Student: The target is a sterol-binding protein from a Pseudonocardiales bacterium: MADIDGIDPRTVSPEEFARLIKHASPEQLDAVLDDPLRRAAVLDGVFSRMAGQFRPENAPGRDSAIHWRITGSPNGDDVYETWITGARGSSTPPGSTPPGSTPQCSTSKEPSHDPRLTLTMAADQFLALVSGNSAPTMMFITGKVKLDGDIGFAANLTKIFDMPQA
The starting design is a 69-residue minibinder: SLEDEFREFAENIDDEEEAEKIIEKKIKALRKQEKGKPPEDREESREFLEELLKFLREFREYLKKRRKQ

In silico complex, binder last:
């Protein structure tokens, strides 16, 4: 039986990754997330795949940066930025996405844009979100995620990134 | 299930009235933020407020059923 200890997040399919996260015991998940190298590999792999699941038809109207602050590391929070160019575009301010351009999404571990929304959550809660085992609404209500900025935008994340359903 | 999630939420708070108030507070905070946003951003947020209101309504029904048993 495959387990999460043997997984390579860069090569496993998104569906297989989601299944492994859903069925991992708390002890198995802690063992991976408490190891700095394995934690980084998992988070980097998940963010890379999430950007690849971006649905341009569901992009927000304006350029939007999302900061994902993942807690639980003894070395401080891991911060990832997803940058989405807006569907409407704008020439104001200068350097904005031109009107008529196809929306694009990229990720970075060196945030460079002011965030429209910042999500703060533990790594296991992030994995539950992206695997379809939890929703932003439920996580916000139960306090599993802290939302700063444009809180209402959070409802769009599952459609923007085509996140799996359980 | 949704019922299982409601049970977990109510039990983690250990006070059903406080759990309901937490949801109400989050809805009130979101409504306040929405009033201060540009119209184009507000339109993209309509679904979230609707989802929170639906959650509160369903949670109240859950609590009502639980109190009658």
């Amino acid at each position: 039986m495959a387990d999460i200890d043997g997984i390579d997040p860069r090569t496993v399919s998104p569906e297989e990754f989601a299944r492994l996260i859903k069925h991992a015991s708390p002890e198995q998940l802690d063992a991976v997330l408490d190891d700095p190298l394995r934690r980084a590999a998992v988070l980097d792999g998940v963010f890379s795949r999430m950007a690849g699941q971006f649905r341009p038809e569901n992009a927000p109207g304006r350029d939007s940066a999302i900061h994902w602050r993942i807690t639980g590391s003894p070395n401080g929070d891991d911060v990832y930025e997803t940058w989405i160019t807006g569907a409407r575009g704008s020439s104001t301010p200068p350097g904005s996405t031109p009107p008529g351009s196809t929306p694009q999404c990229s990720t970075s571990k060196e945030p460079s844009h002011d965030p429209r929304l910042t999500l703060t959550m533990a790594a296991d809660q992030f994995l539950a979100l992206v695997s379809g085992n939890s929703a932003p609404t439920m996580m916000f209500i139960t306090g599993k995620v802290k939302l700063d900025g444009d809180i209402g935008f959070a409802a769009n994340l599952t459609k923007i990134f085509d996140m799996p359903q359980a | 299930s949704l019922e299982d999630e409601f049970r977990e939420f109510a039990e983690n708070i250990d006070d059903e009235e406080e759990a309901e108030k937490i949801i109400e507070k989050k809805i009130k905070a979101l409504r306040k933020q929405e009033k201060g946003k540009p119209p184009e951003d507000r339109e993209e947020s309509r679904e979230f407020l609707e989802e929170l209101l639906k959650f509160l309504r369903e949670f109240r029904e859950y609590l009502k059923k639980r109190r009658k048993q």
Where do they meet?

Tutor: The binder's three helices cover a largely hydrophobic patch of the target: T137, M138, F140, I141, I151, G152 and A155. Charged R62, R116, D150 and K159 lie around it. Residues we name from 60 upward are the target's; lower numbers are the binder's. Every structure and binding effect here is a prediction, and none is measured.

Student: Would you keep the L30F variant or drop it?

Tutor: Keep it; predicted binding improves. On helix 2, L30 touches only I151, while F30 also reaches G152. Glycine has no side chain, so it probably leaves room for a ring to lie close. This becomes the working design.

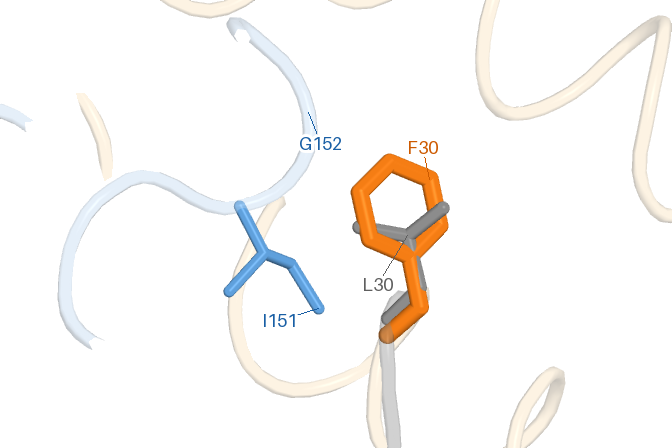
L30F beside target I151 and G152, with the old side chain gray, the new one orange and target residues blue. Only one of the repeated predictions is pictured each time, with dashes for its possible hydrogen bonds; the discussion ignores those that don't recur across predictions.

Student: Is E3D/Q33H/E44D a better binder than the working design?

Tutor: No, it is predicted to be far poorer. On helix 3, E44 touches P60, hydrogen-bonds with G61 and N156, and forms a salt bridge with R116. D44 only grazes N156, and the binder shifts. H33, on helix 2, trades a hydrogen bond to G149 for contact with I151; position 3 makes no lasting contact. I suspect E44D, though this trial cannot isolate it.

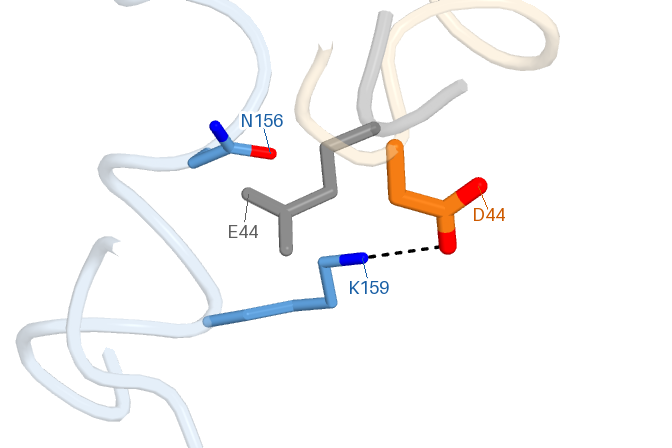
E44D near target N156 and K159, with the old binder laid onto the new pose.

Student: Would you expect E44D alone to help engagement?

Tutor: No, it should hinder it. Aspartate keeps the charge but is one carbon shorter, apparently too short for glutamate's network. Again it just brushes N156, and neighboring D41 loses its bridge to R116.

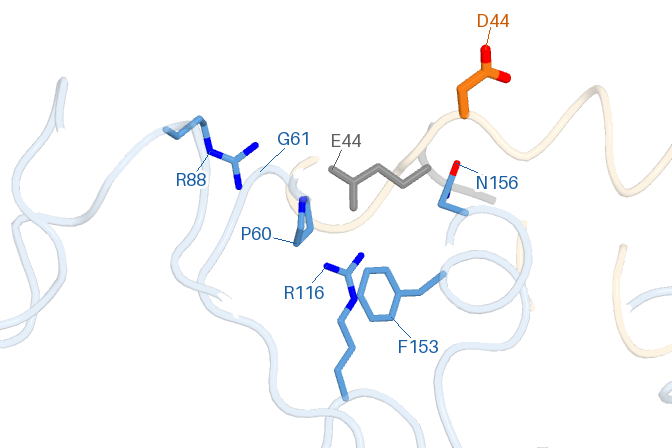
E44D among target P60, G61, R116 and N156.

Student: Is N12E/E51Q/F55I an upgrade or a downgrade?

Tutor: A predicted upgrade. On helix 3, I55 keeps phenylalanine's contacts with M138 and I141 and adds T137, while Q51 preserves the hydrogen bond to T137. On helix 1, E12 barely reaches T142, and L2 and F6 now meet M138. Snugger packing may explain the gain, but no single substitution can claim it. All three join the working design.

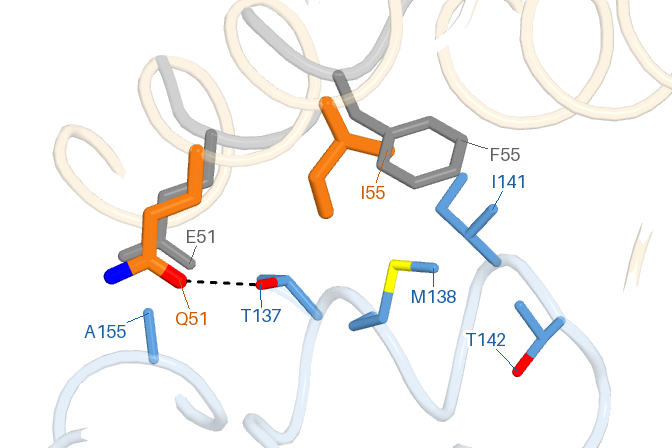
F55I and E51Q beside target T137, M138 and I141.

Student: Should E5R count as a downgrade?

Tutor: No, the prediction is essentially a lateral move. On helix 1, E5 hydrogen-bonds to S134 and touches M138; R5 bonds to the backbone of N133 instead. One polar contact seems to substitute for another, despite the reversed charge. The working design keeps E5.

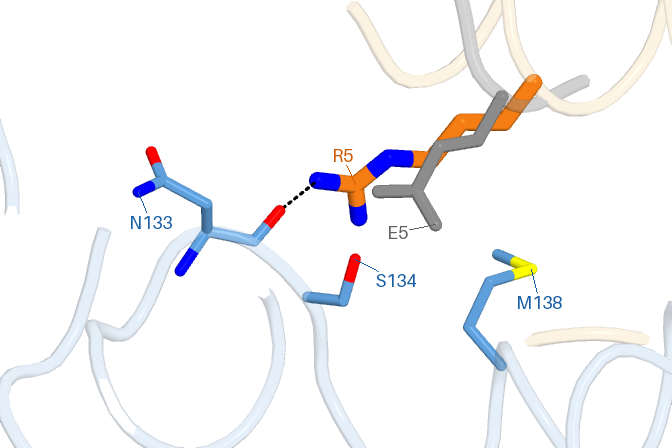
E5R near target N133, S134 and M138.

Student: Claim: E44D improves the current working design. Agree or disagree?

Tutor: Disagree; modelled binding is worse. Here D44 manages the R116 bridge, a hydrogen bond to N156 and contact with F153, but misses P60 and G61. Reaching that target loop seems to matter beyond charge alone.

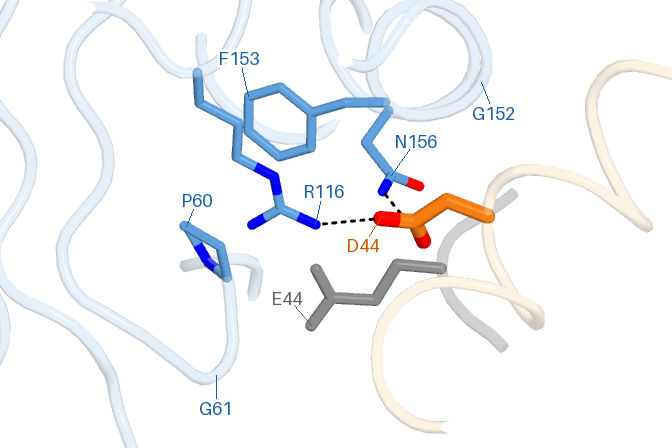
E44D with target P60, G61, R116, F153 and N156.

Student: Would you keep or drop E3D/Q33H/K37S?

Tutor: Drop it; predicted binding suffers. K37, in the loop after helix 2, forms a salt bridge with D150 that short, neutral serine cannot. H33 engages G149 and I151 more than glutamine does, and D3 stays off the target. The lost bridge is a plausible, unisolated cause.

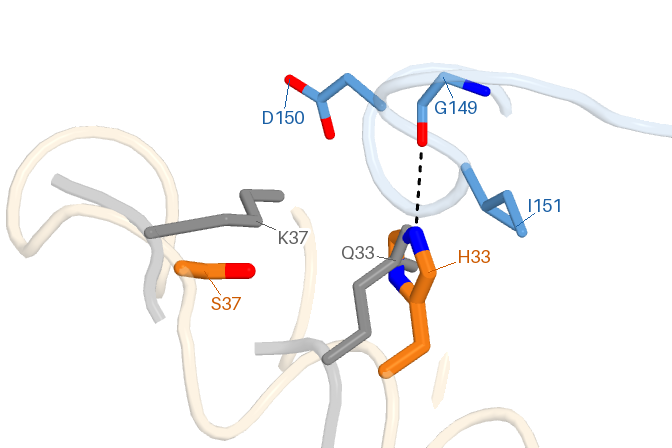
Q33H and K37S beside target G149, D150 and I151.

Student: Is I23F/F30L/D41W the better binder?

Tutor: No, it is computed to be much poorer. D41, on helix 3, bridges R62 and R116; tryptophan merely rests against R62, and E44 loses P60 and G61. L30 gives up G152, undoing the earlier gain. F23, on helix 2, adds M138 to its I141 contact, evidently without compensating.

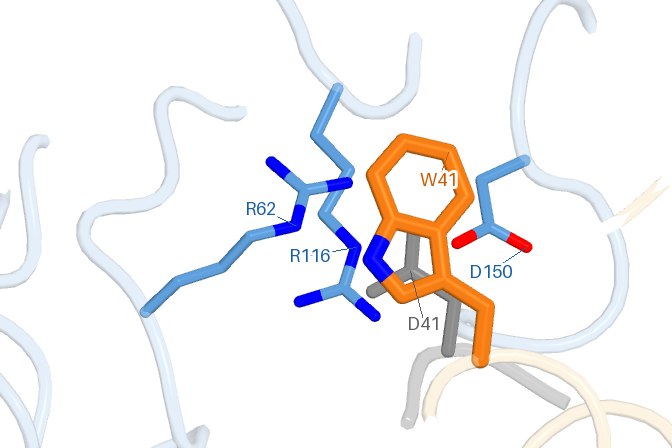
D41W near target R62, R116 and D150.

Student: Should F6W/E47L/L52E help the binder engage?

Tutor: No, it should hinder engagement. On helix 3, L52 nestles against T137, F140 and I141, whereas E52 hardly touches that patch, where burying a charge is probably costly. L47 keeps A155 but forfeits the salt bridge to K159. W6 touches M138 as phenylalanine does.

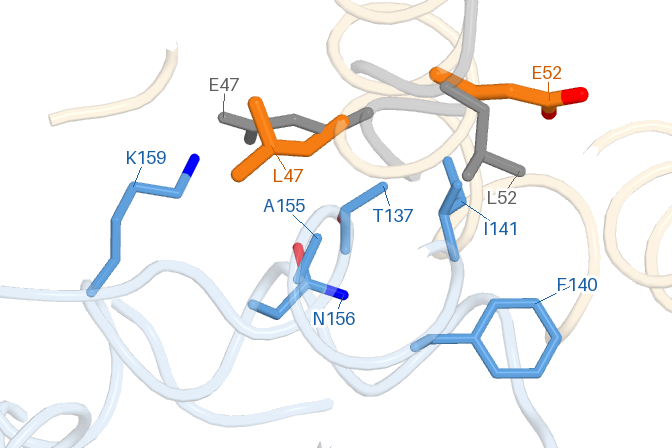
E47L and L52E with target T137, F140, I141, A155 and K159.

Student: Upgrade or downgrade for F9L?

Tutor: A predicted downgrade. F9, on helix 1, lies against T142. Leucine loses that and only skims I141, while L2 leaves M138. The larger ring may fill this edge better.

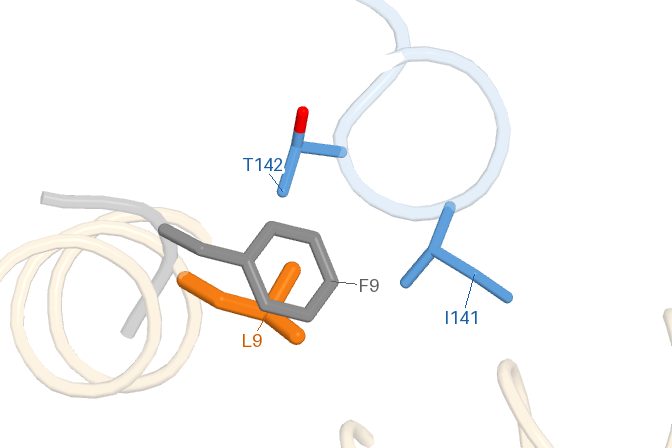
F9L beside target I141 and T142.

Student: Is D41E a downgrade from the working design?

Tutor: Yes, by prediction. E41 still bridges R62 but loses R116, and E44 loses its contacts with P60 and G61 and its hydrogen bond to N156. The extra carbon seems to disturb the shared network, so the preferred acid length differs between 41 and 44.

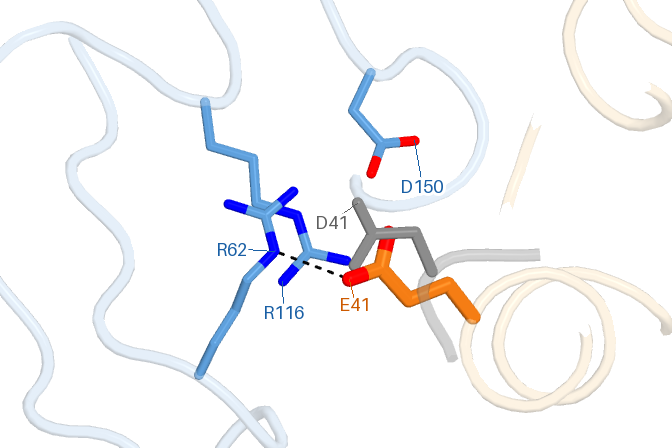
D41E near target R62, R116 and D150.

Student: Claim: I23Y/F30M/F48H binds better. Do you agree?

Tutor: I disagree; it is expected to bind worse. F48, on helix 3, sits centrally against T137, F140, L147, I151, G152, A154 and A155. The more polar H48 instead meets A155, N156 and K159, and the pose moves. Y23 adds a hydrogen bond to I141's backbone, and M30 trades G152 for F140. Vacating the hydrophobic center is my likeliest explanation.

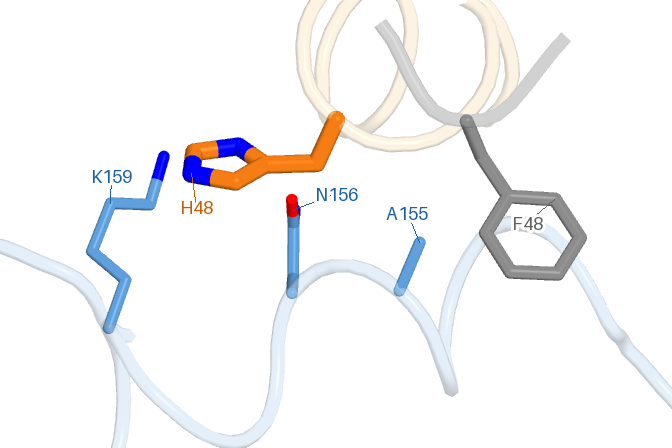
F48H near target A155, N156 and K159, with the old binder laid onto the new pose.

Student: Keep E5Y/F6M/L52T, or drop it?

Tutor: Drop it; computed binding weakens. The smaller T52 retains T137 and I141 but loses F140, and M6 scarcely reaches M138. Y5 keeps M138 and switches its hydrogen bond from S134 to N133. Thinner hydrophobic packing may be responsible.

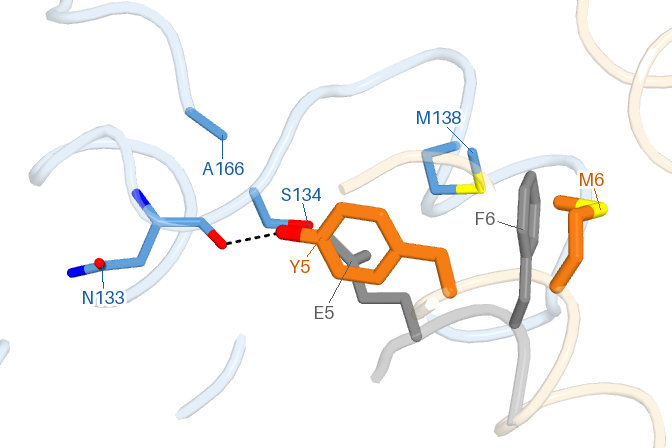
E5Y and F6M beside target N133, S134 and M138.

Student: Does D41N/E47R/F48M make a better binder?

Tutor: No, a far poorer one in the model. Neutral N41 loses both arginine bridges. R47 hydrogen-bonds to N156 but brings a positive charge where glutamate paired with K159. M48 keeps only T137, F140 and A155. Charge pairing and central packing erode together, so their shares are unclear.

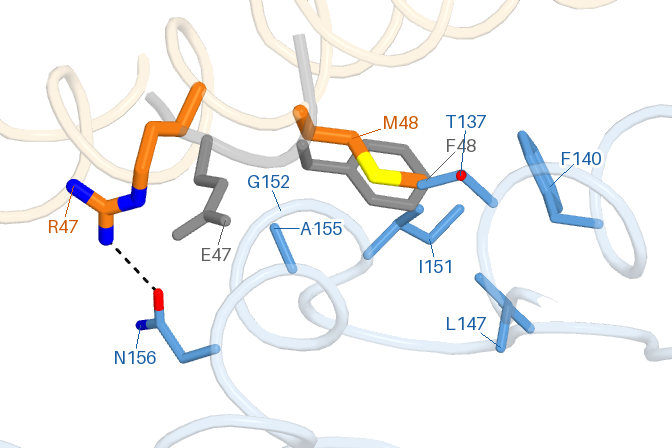
F48M and E47R among target T137, F140, L147, I151, A155 and N156.

Student: Would you expect E40D/E44D/L52I to help?

Tutor: No, I expect it to hinder binding. On helix 3, D40 forms a salt bridge with R88, which E40 barely reaches. But D44 again misses P60 and G61, and I52 loses F140. Those losses apparently outweigh the new bridge.

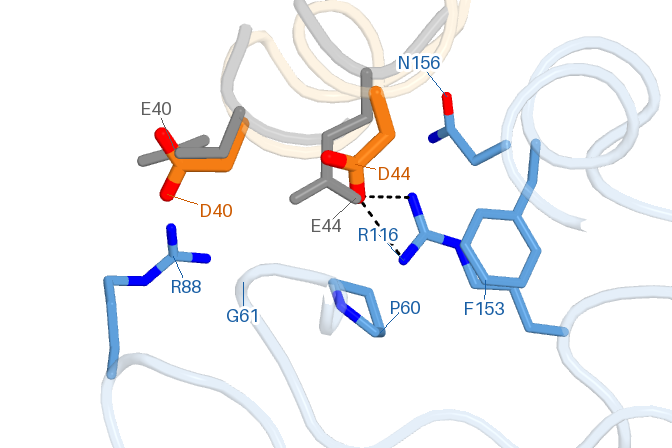
E44D and E40D near target P60, G61, R88, R116 and N156.

Student: Is L2V/F9M/S45A an upgrade or a downgrade?

Tutor: A predicted downgrade, which the contacts don't explain. V2 still meets M138, A45 on helix 3 still meets G152, and M9 keeps T142 while adding I141.

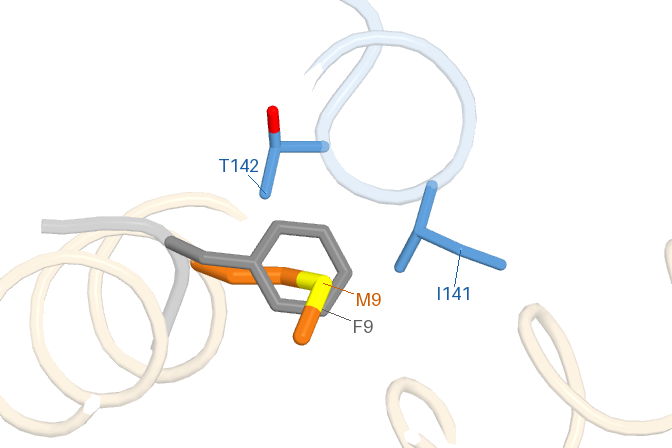
F9M beside target I141 and T142.

Student: Which design is best overall?

Tutor: The one carrying N12E/L30F/E51Q/F55I. It is predicted to bind far better than the start, with a confidently modelled interface: SLEDEFREFAEEIDDEEEAEKIIEKKIKAFRKQEKGKPPEDREESREFLEQLLKILREFREYLKKRRKQ

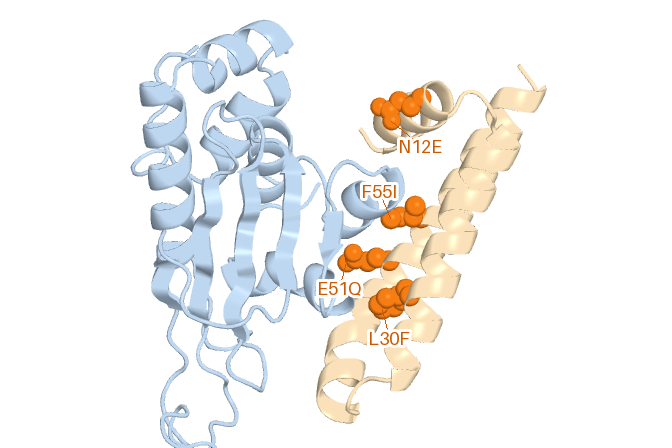
The whole final complex, with the target pale blue, the binder pale orange and side chains that differ from the start as orange spheres.

Student: What does this target want from a binder?

Tutor: The predictions favor a well-filled hydrophobic center: F48 in the middle, F30 over I151 and G152, L52 reaching F140, and F9 against T142. I55 fits near M138, although its benefit is never isolated. Around that center they favor acids of particular lengths: short D41 for R62 and R116, and longer E44 for R116 and the P60 and G61 loop. Pairing E47 with K159 and K37 with D150 also looks useful, though both are changed only in combinations. Position 5 tolerates arginine. The predictions argue against swapping the acid lengths at 41 and 44, removing those charge pairs, or putting smaller or polar side chains at 48 and 52.